# A nanobody on a histidine-marked face of a restriction-modification M subunit

## The histidine and its surroundings

What stands out at this site? A histidine on a target helix, which the starting nanobody touches from both its framework and its third loop. The target is the N-terminal domain of a type I restriction-modification system subunit M from Enterobacterales. The M subunit belongs to a bacterial enzyme complex that methylates DNA.

Target sequence: MSEMKALHKSLLLACDLFRGKVDSSSYKDYIFSMLLLKYISDIKADYLSDLINEDYSELLEIVSRVPEDASFYKIYHEAKNHGDYIGERIDNSLRLIDQAIDSVCQNRGGYLFESIQFATVNFGARSERDRMLNNLLAILHVLK

Starting nanobody sequence: EVQLVESGGGLVQAGGSLRLSCVASGITISSSAMAWYRQPPGNERDWVATIGKRIIKYADSVKGRFTVSRDNAKNTLYLQMNSLEPEDTATYYCWDYREHIWGQGTLVTVSS

Predicted structure:
Amino acid sequence: MSEMKALHKSLLLACDLFRGKVDSSSYKDYIFSMLLLKYISDIKADYLSDLINEDYSELLEIVSRVPEDASFYKIYHEAKNHGDYIGERIDNSLRLIDQAIDSVCQNRGGYLFESIQFATVNFGARSERDRMLNNLLAILHVLK
Amino acid sequence: EVQLVESGGGLVQAGGSLRLSCVASGITISSSAMAWYRQPPGNERDWVATIGKRIIKYADSVKGRFTVSRDNAKNTLYLQMNSLEPEDTATYYCWDYREHIWGQGTLVTVSS
């Protein structure tokens, strides 16, 4: 199972980035948030290409409302091109996804990512934080 | 690291043919949908064709004249353009829907 081994390796590498910066109980929240961002971005790409052949679902309705600018891949390429404020960029994408979810599922009242913030001093000063998050994006970009 | 590079553009007379190539690096093209777009001088980019795993779609203006294909072993996307018309003059770009990246483009000029 090469895909499962690649996922396991990527998750271990991602956990190593957080060591010493936040509690180990928090690693999962950050990593899960990024995996979900990537997942939504992958589905959005399928939606935009008009190649999804599944029947109607609430997920596709949510995805239709997520802006293209929220894409994991746009953040990845900005980080590779020496973009600044990567934490703020990630936080904005998570907010846009929460807004799309809320617009479809109005009866909930809460946001999925409200308690998570990548633009945090816990990851160091801005330049150190941008480097860490660039590494995280690179680790997760490998996943298929 | 991730890059798309188009080639094969040039000057061709109406009725002629060209084959464009888009070589990808840093990604595997078989894992996502890809497209060709074109930008005529002074105009916006127009969609030309999309290729996925099972489905290929073409803009009405090129249907029957253009063929998109992909060689997964060479990690390369192709656009075969036949029966070219002056209205096909444009810079042609390849696009990866997942990565949200463009190539740098290749200029095709079709003369009367």

Residues are counted straight along each chain, not by an antibody numbering scheme. The histidine is H77 of the target. The binder's V2, E99 and I101 all meet it, and E99 also reaches the target's H141. Elsewhere, binder K57 forms a salt bridge with target D50, binder Y97 rests on L48 and S49, and binder H100 hydrogen-bonds to E68.

How is any of this known? Every structure and every outcome below is computed, and none has been measured. Whether any of these designs really binds is unknown.

## CDR3 and CDR2 against the target helices

Problem: Y97 sits in CDR3 of the binder. With Y97N as the only replacement, is the new design predicted to bind the target more tightly than the starting nanobody, which is the first working design?

Solution: No, it is predicted to bind less tightly, so Y97 stays. The tyrosine packs on target L48 and S49, whereas the model cannot place N97 with confidence. Asparagine is smaller and has no aromatic ring, which probably leaves it less to offer this surface.

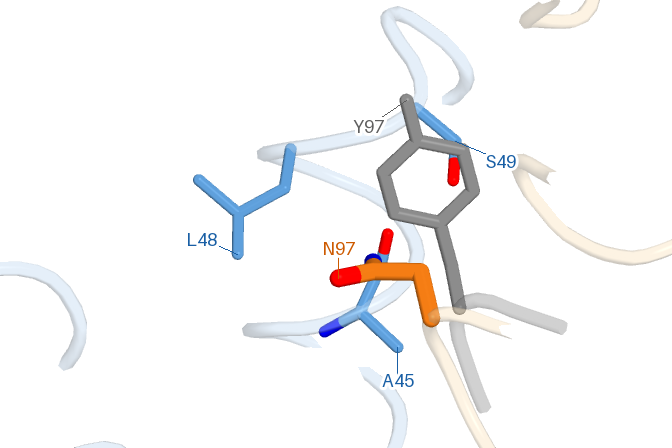
Close-up of Y97N near target residues A45, L48 and S49, with the old side chain in gray, the new one in orange and the target in blue. Each close-up shows one of several predicted models, with close polar atoms joined by dashes; the description keeps to bonds found in a majority of the models.

Problem: The next design makes two replacements, I55T in CDR2 and H100L in CDR3. What is their predicted effect on binding?

Solution: An improvement is predicted, and both replacements are carried forward. T55 still packs on target L51, as I55 does. H100 gives up its hydrogen bond to E68, while L100 packs on both E68 and K74. Leucine may gain by resting against the carbon portions of those two side chains, but the pair is tested together, so neither replacement can claim the credit.

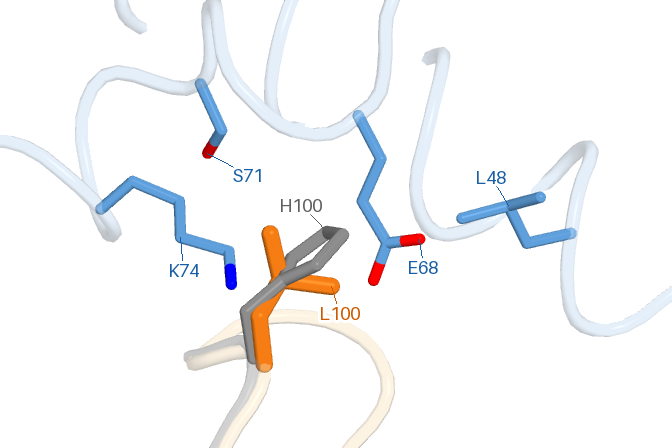
Close-up of H100L near target residues L48, E68, S71 and K74.

## CDR1 and its neighbouring loops

Problem: Two CDR1 residues change at once, S31D and M34L. Will the binder engage the target more strongly than the working design, by prediction?

Solution: Yes, more strongly, according to the prediction, and D31 and L34 join the working design. S31 has no steady partner on the target, but D31 forms a salt bridge with K144. Opposite charges plausibly help here. Position 34 makes no steady contact before or after, so its share is unclear. Nearby, T50 now packs on S49, while T55 loses its packing on L51 and K57 its hydrogen bond to the backbone of D50.

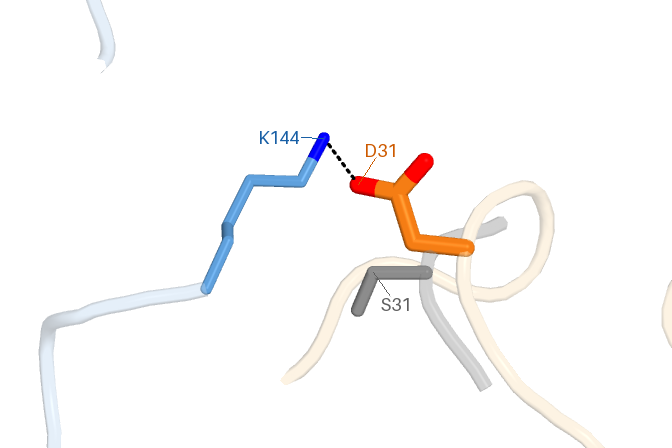
Close-up of S31D near target residue K144.

Problem: Back in CDR3, Y97L and E99Q are made together. Does this pair raise, lower or preserve predicted binding?

Solution: It lowers predicted binding by a large margin, and the working design is kept. In that design, Y97 packs on A45, L48 and S49. E99 packs on Y73 and H141, its side chain hydrogen-bonds to H77 and H141, and its backbone also bonds to H77. Neither L97 nor Q99 can be placed with confidence. The losses may reflect a missing aromatic ring and a missing negative charge, though this pair cannot say which matters more.

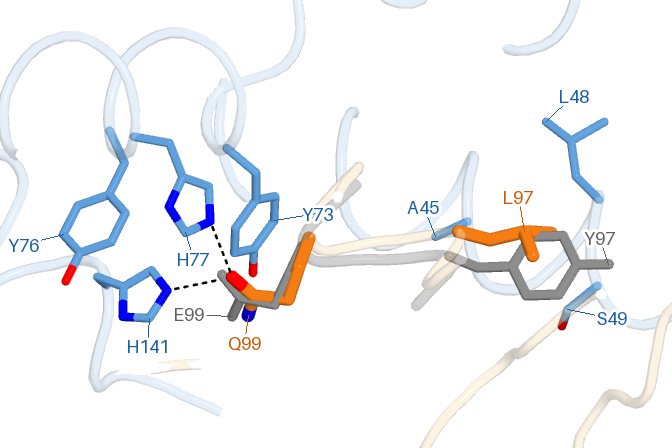
Close-up of E99Q and Y97L near target residues A45, L48, S49, Y73, Y76, H77 and H141.

Problem: One replacement falls in CDR2, G52S, and one in CDR3, I101Y. Is this design predicted to bind more tightly than the working design?

Solution: No, less tightly, by prediction, so G52 and I101 remain. G52 only grazes S49 and D50, and S52 packs on L51, as R54 now does too. Against that, I101 packs on H77 while Y101 merely brushes it, and T50 loses its packing on S49. Both new side chains are larger, and crowding is a possible cause, but the two effects are not separated.

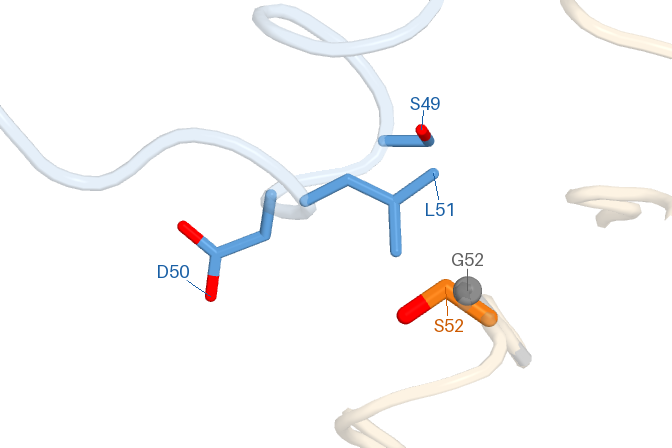
Close-up of G52S near target residues S49, D50 and L51.

Problem: D31E in CDR1 is paired with Y97I in CDR3. What binding outcome is predicted?

Solution: A reduction, so D31 and Y97 are retained. D31 holds a salt bridge with K144, yet E31 has no steady contact despite carrying the same charge. Y97 packs on A45, L48 and S49, while I97 keeps only A45. R98 gains packing on A45, and T50 loses S49. The longer acid and the missing aromatic ring may each contribute, in proportions this design cannot reveal.

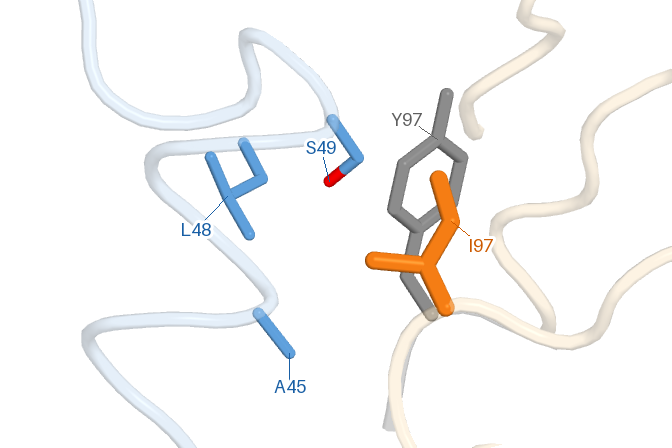
Close-up of Y97I near target residues A45, L48 and S49.

## CDR1 and CDR2 around the 48–52 stretch

Problem: I29V trims a CDR1 side chain slightly. Will this replacement let the binder engage the target more strongly, by prediction?

Solution: The predicted strength is about the same, and the working design keeps I29. Neither I29 nor V29 makes a steady contact with the target. A small change between two greasy side chains away from the interface would be expected to matter little.

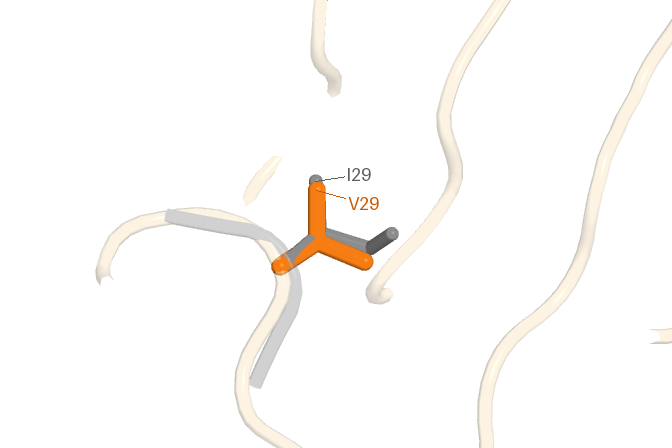
Close-up of I29V, where no target residue is close enough to be drawn.

Problem: T50N in CDR2 is combined with I101T in CDR3. Does the pair raise, lower or preserve predicted binding?

Solution: It preserves predicted binding, and neither replacement is adopted. T50 packs on S49; N50 does the same and its side chain adds hydrogen bonds to the backbones of L48 and S49. T55 also gains a hydrogen bond to the backbone of D50. Meanwhile I101 packs on H77, but T101 only skims it. New polar contacts may be offsetting lost greasy packing, although the pair does not prove it.

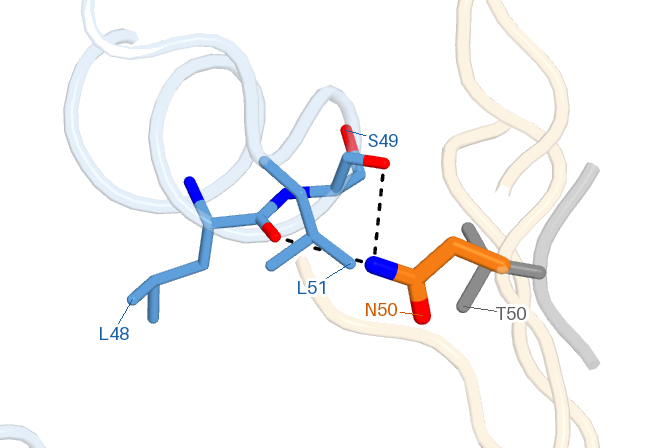
Close-up of T50N near target residues L48, S49 and L51.

Problem: A33H places a much larger side chain in CDR1. Is the result predicted to bind more tightly than the working design?

Solution: No, the prediction is for less tight binding, and A33 stays. This is a surprise if contacts are simply counted: A33 barely meets S49, whereas H33 hydrogen-bonds to D46 and packs on S49 and L51. The listed contacts do not explain the drop. Histidine's size could carry a cost that they do not show.

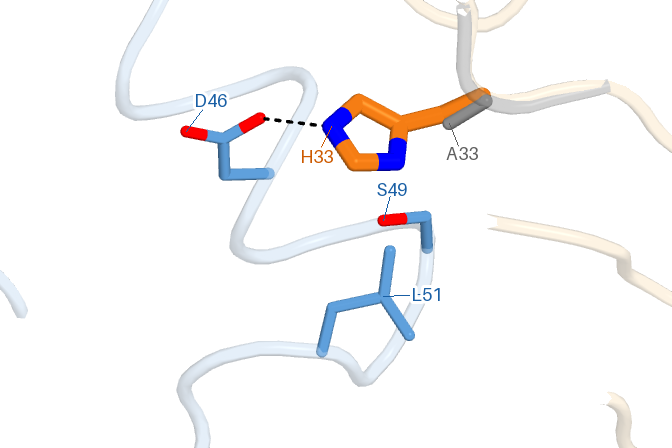
Close-up of A33H near target residues D46, S49 and L51.

Problem: R54T swaps a long, charged CDR2 side chain for a short, neutral one. What is the predicted binding outcome?

Solution: No meaningful shift is predicted, and R54 is kept. R54 makes only slight contact with D50, and T54 lightly touches D50 and I52, so there may be little to lose at this position. R98 changes too, gaining packing on A45 but losing a salt bridge with D42. The contacts do not show why that loss has no visible cost.

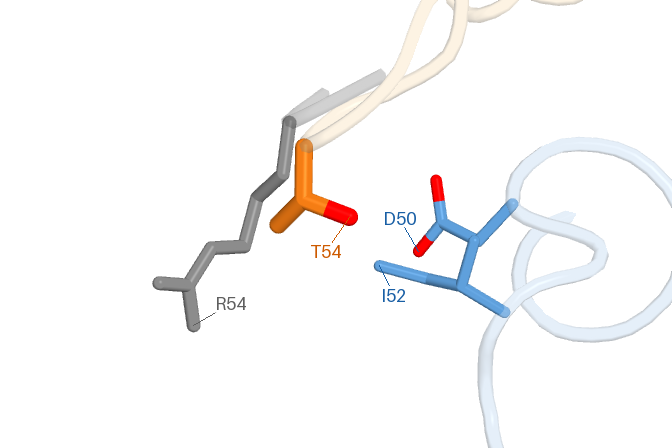
Close-up of R54T near target residues D50 and I52.

Problem: G52Y puts a large aromatic residue into CDR2. By prediction, will the binder engage the target more strongly?

Solution: No, far less strongly by prediction, so G52 is retained. The glycine lightly touches S49 and D50, while Y52 packs on L51. T50, however, loses its packing on S49. The bulk of tyrosine probably disturbs a close fit, and its new contact does not make up for that.

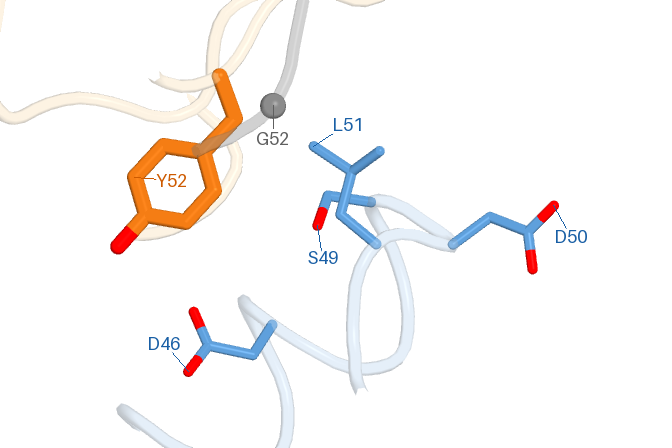
Close-up of G52Y near target residues D46, S49, D50 and L51.

## CDR3 charges, and the loops beside them

Problem: T55L in CDR2 accompanies R98H in CDR3. Does this design raise, lower or preserve predicted binding?

Solution: It lowers predicted binding, and the working design is unchanged. T55 lightly touches S49 and D50, while L55 has only a faint contact with D50. R98 forms a salt bridge with D42 and packs on Y73. H98 instead packs on D42 and A45 and hydrogen-bonds to D46. Histidine carries positive charge less reliably than arginine, which may weaken its match to D42, but the part played by T55L is not isolated.

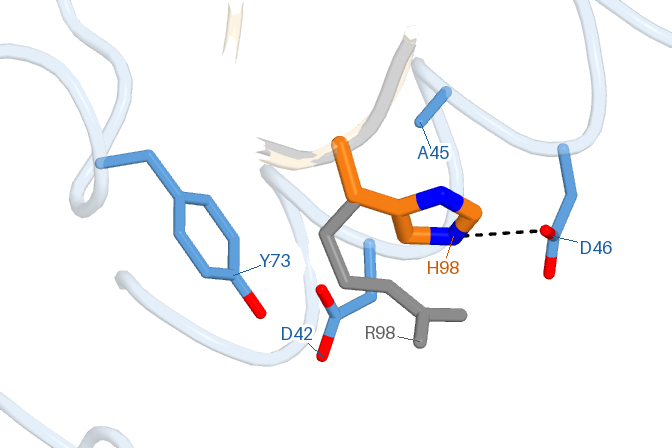
Close-up of R98H near target residues D42, A45, D46 and Y73.

Problem: E99S is a single replacement in CDR3. Is it predicted to bind more tightly than the working design?

Solution: No, far less tightly, by prediction, and E99 stays. E99 packs on Y73 and H141, and its side chain hydrogen-bonds to H77 and H141, with a further backbone bond to H77. The model has no reliable placement for S99. Serine is short and uncharged, so it probably cannot stand in for glutamate beside two histidines. Here the loss belongs to position 99 alone.

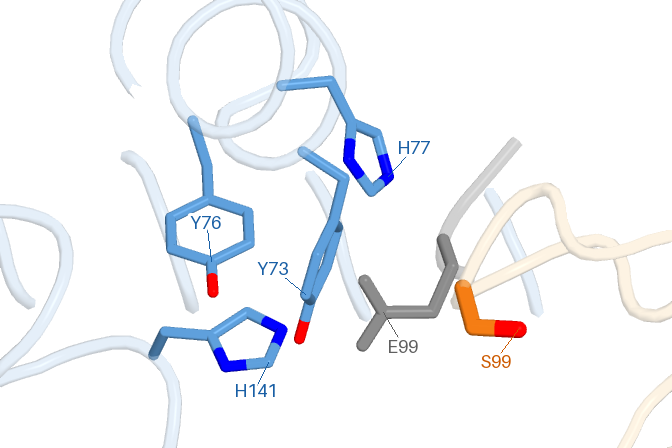
Close-up of E99S near target residues Y73, Y76, H77 and H141.

Problem: A33G removes the small side chain at position 33 in CDR1. What binding outcome is predicted?

Solution: An improvement, and G33 enters the working design. The contacts offer no explanation, since A33 and G33 both make the same slight contact with S49. The smaller residue may simply suit a tight spot better.

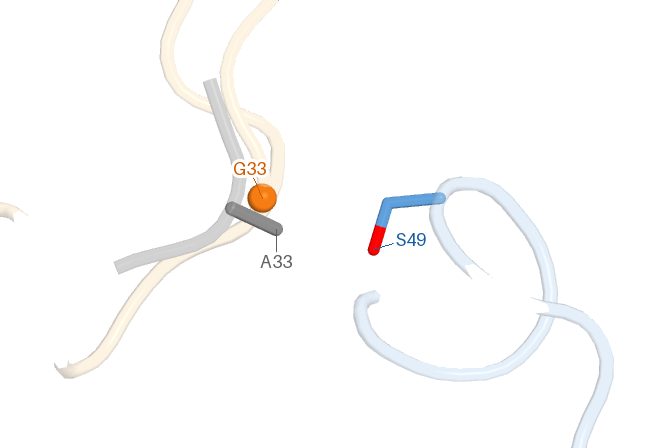
Close-up of A33G near target residue S49.

Problem: E99Q and L100H are neighbours in CDR3, and the second restores the starting residue at position 100. Will the binder engage the target more strongly, by prediction?

Solution: No, much less strongly by prediction, so E99 and L100 remain. E99 has its contacts with Y73, H77 and H141, and L100 packs on E68 and K74. In the new design neither Q99 nor H100 has a dependable position. Glutamine is close to glutamate in size but lacks its charge, a likely part of the problem, though H100 could also contribute.

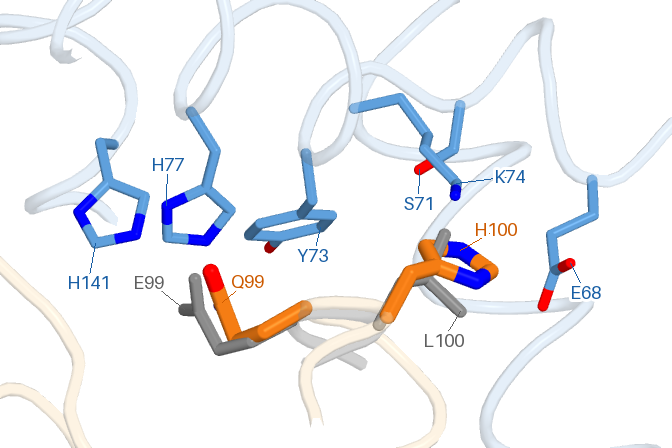
Close-up of L100H and E99Q, with the variant laid onto the earlier design's pose, near target residues E68, S71, Y73, K74, H77 and H141.

Problem: G33I in CDR1 is joined by T55N in CDR2. Does the pair raise, lower or preserve predicted binding?

Solution: It lowers predicted binding by a large margin, and both replacements are set aside. G33 only touches S49 lightly, while I33 packs on A45 and D46. T55 hydrogen-bonds to D50 through both backbone and side chain; N55 packs on L51 instead. T50 shifts its packing from S49 to L51, and K53 loses both a salt bridge with D46 and a backbone hydrogen bond to D50. Isoleucine's bulk may push the loops out of place, but the pair leaves the cause shared.

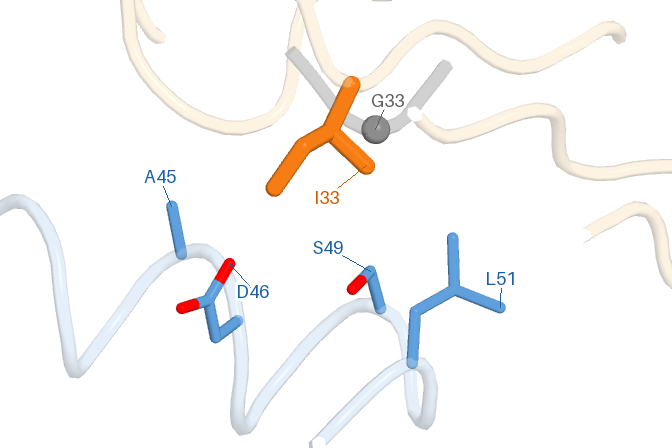
Close-up of G33I near target residues A45, D46, S49 and L51.

## The whole interface

Which design stands best overall? The one completed by A33G, carrying D31, G33, L34, T55 and L100. It is predicted to bind far more strongly than the starting nanobody.

Best design sequence: EVQLVESGGGLVQAGGSLRLSCVASGITISDSGLAWYRQPPGNERDWVATIGKRTIKYADSVKGRFTVSRDNAKNTLYLQMNSLEPEDTATYYCWDYRELIWGQGTLVTVSS

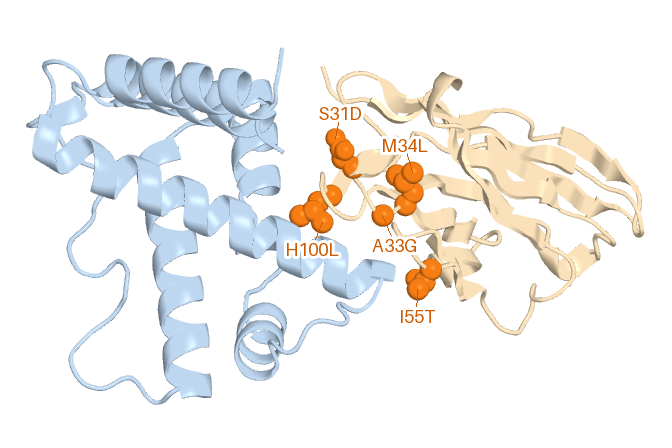
The whole final complex, with the target in pale blue, the binder in pale orange and the side chains that differ from the start shown as orange spheres.

What does this target want from a binder? Above all, the predictions favor a glutamate at position 99, facing target H77 and H141. Serine alone is far worse there, and glutamine appears in two pairs that are also far worse. They favor a tyrosine at position 97, against A45, L48 and S49: asparagine alone is worse, and leucine and isoleucine each appear in a losing pair.

Around these two, the evidence is softer because edits came together. An aspartate at 31 suits K144, and the longer glutamate loses that contact. A leucine at 100 suits E68 and K74, an arginine at 98 suits D42 and Y73, and a threonine at 55 can bond to D50.

What should be avoided? Bulk at positions 33 and 52. Glycine is favored over alanine at 33, and histidine there is worse despite its added contacts. At 52, tyrosine alone is far worse than glycine, and serine belongs to a losing pair. By contrast, I29V and R54T change little, so those positions seem more forgiving. The broader lesson is that a new contact does not guarantee a better prediction: what it displaces, and the room it needs, may matter as much.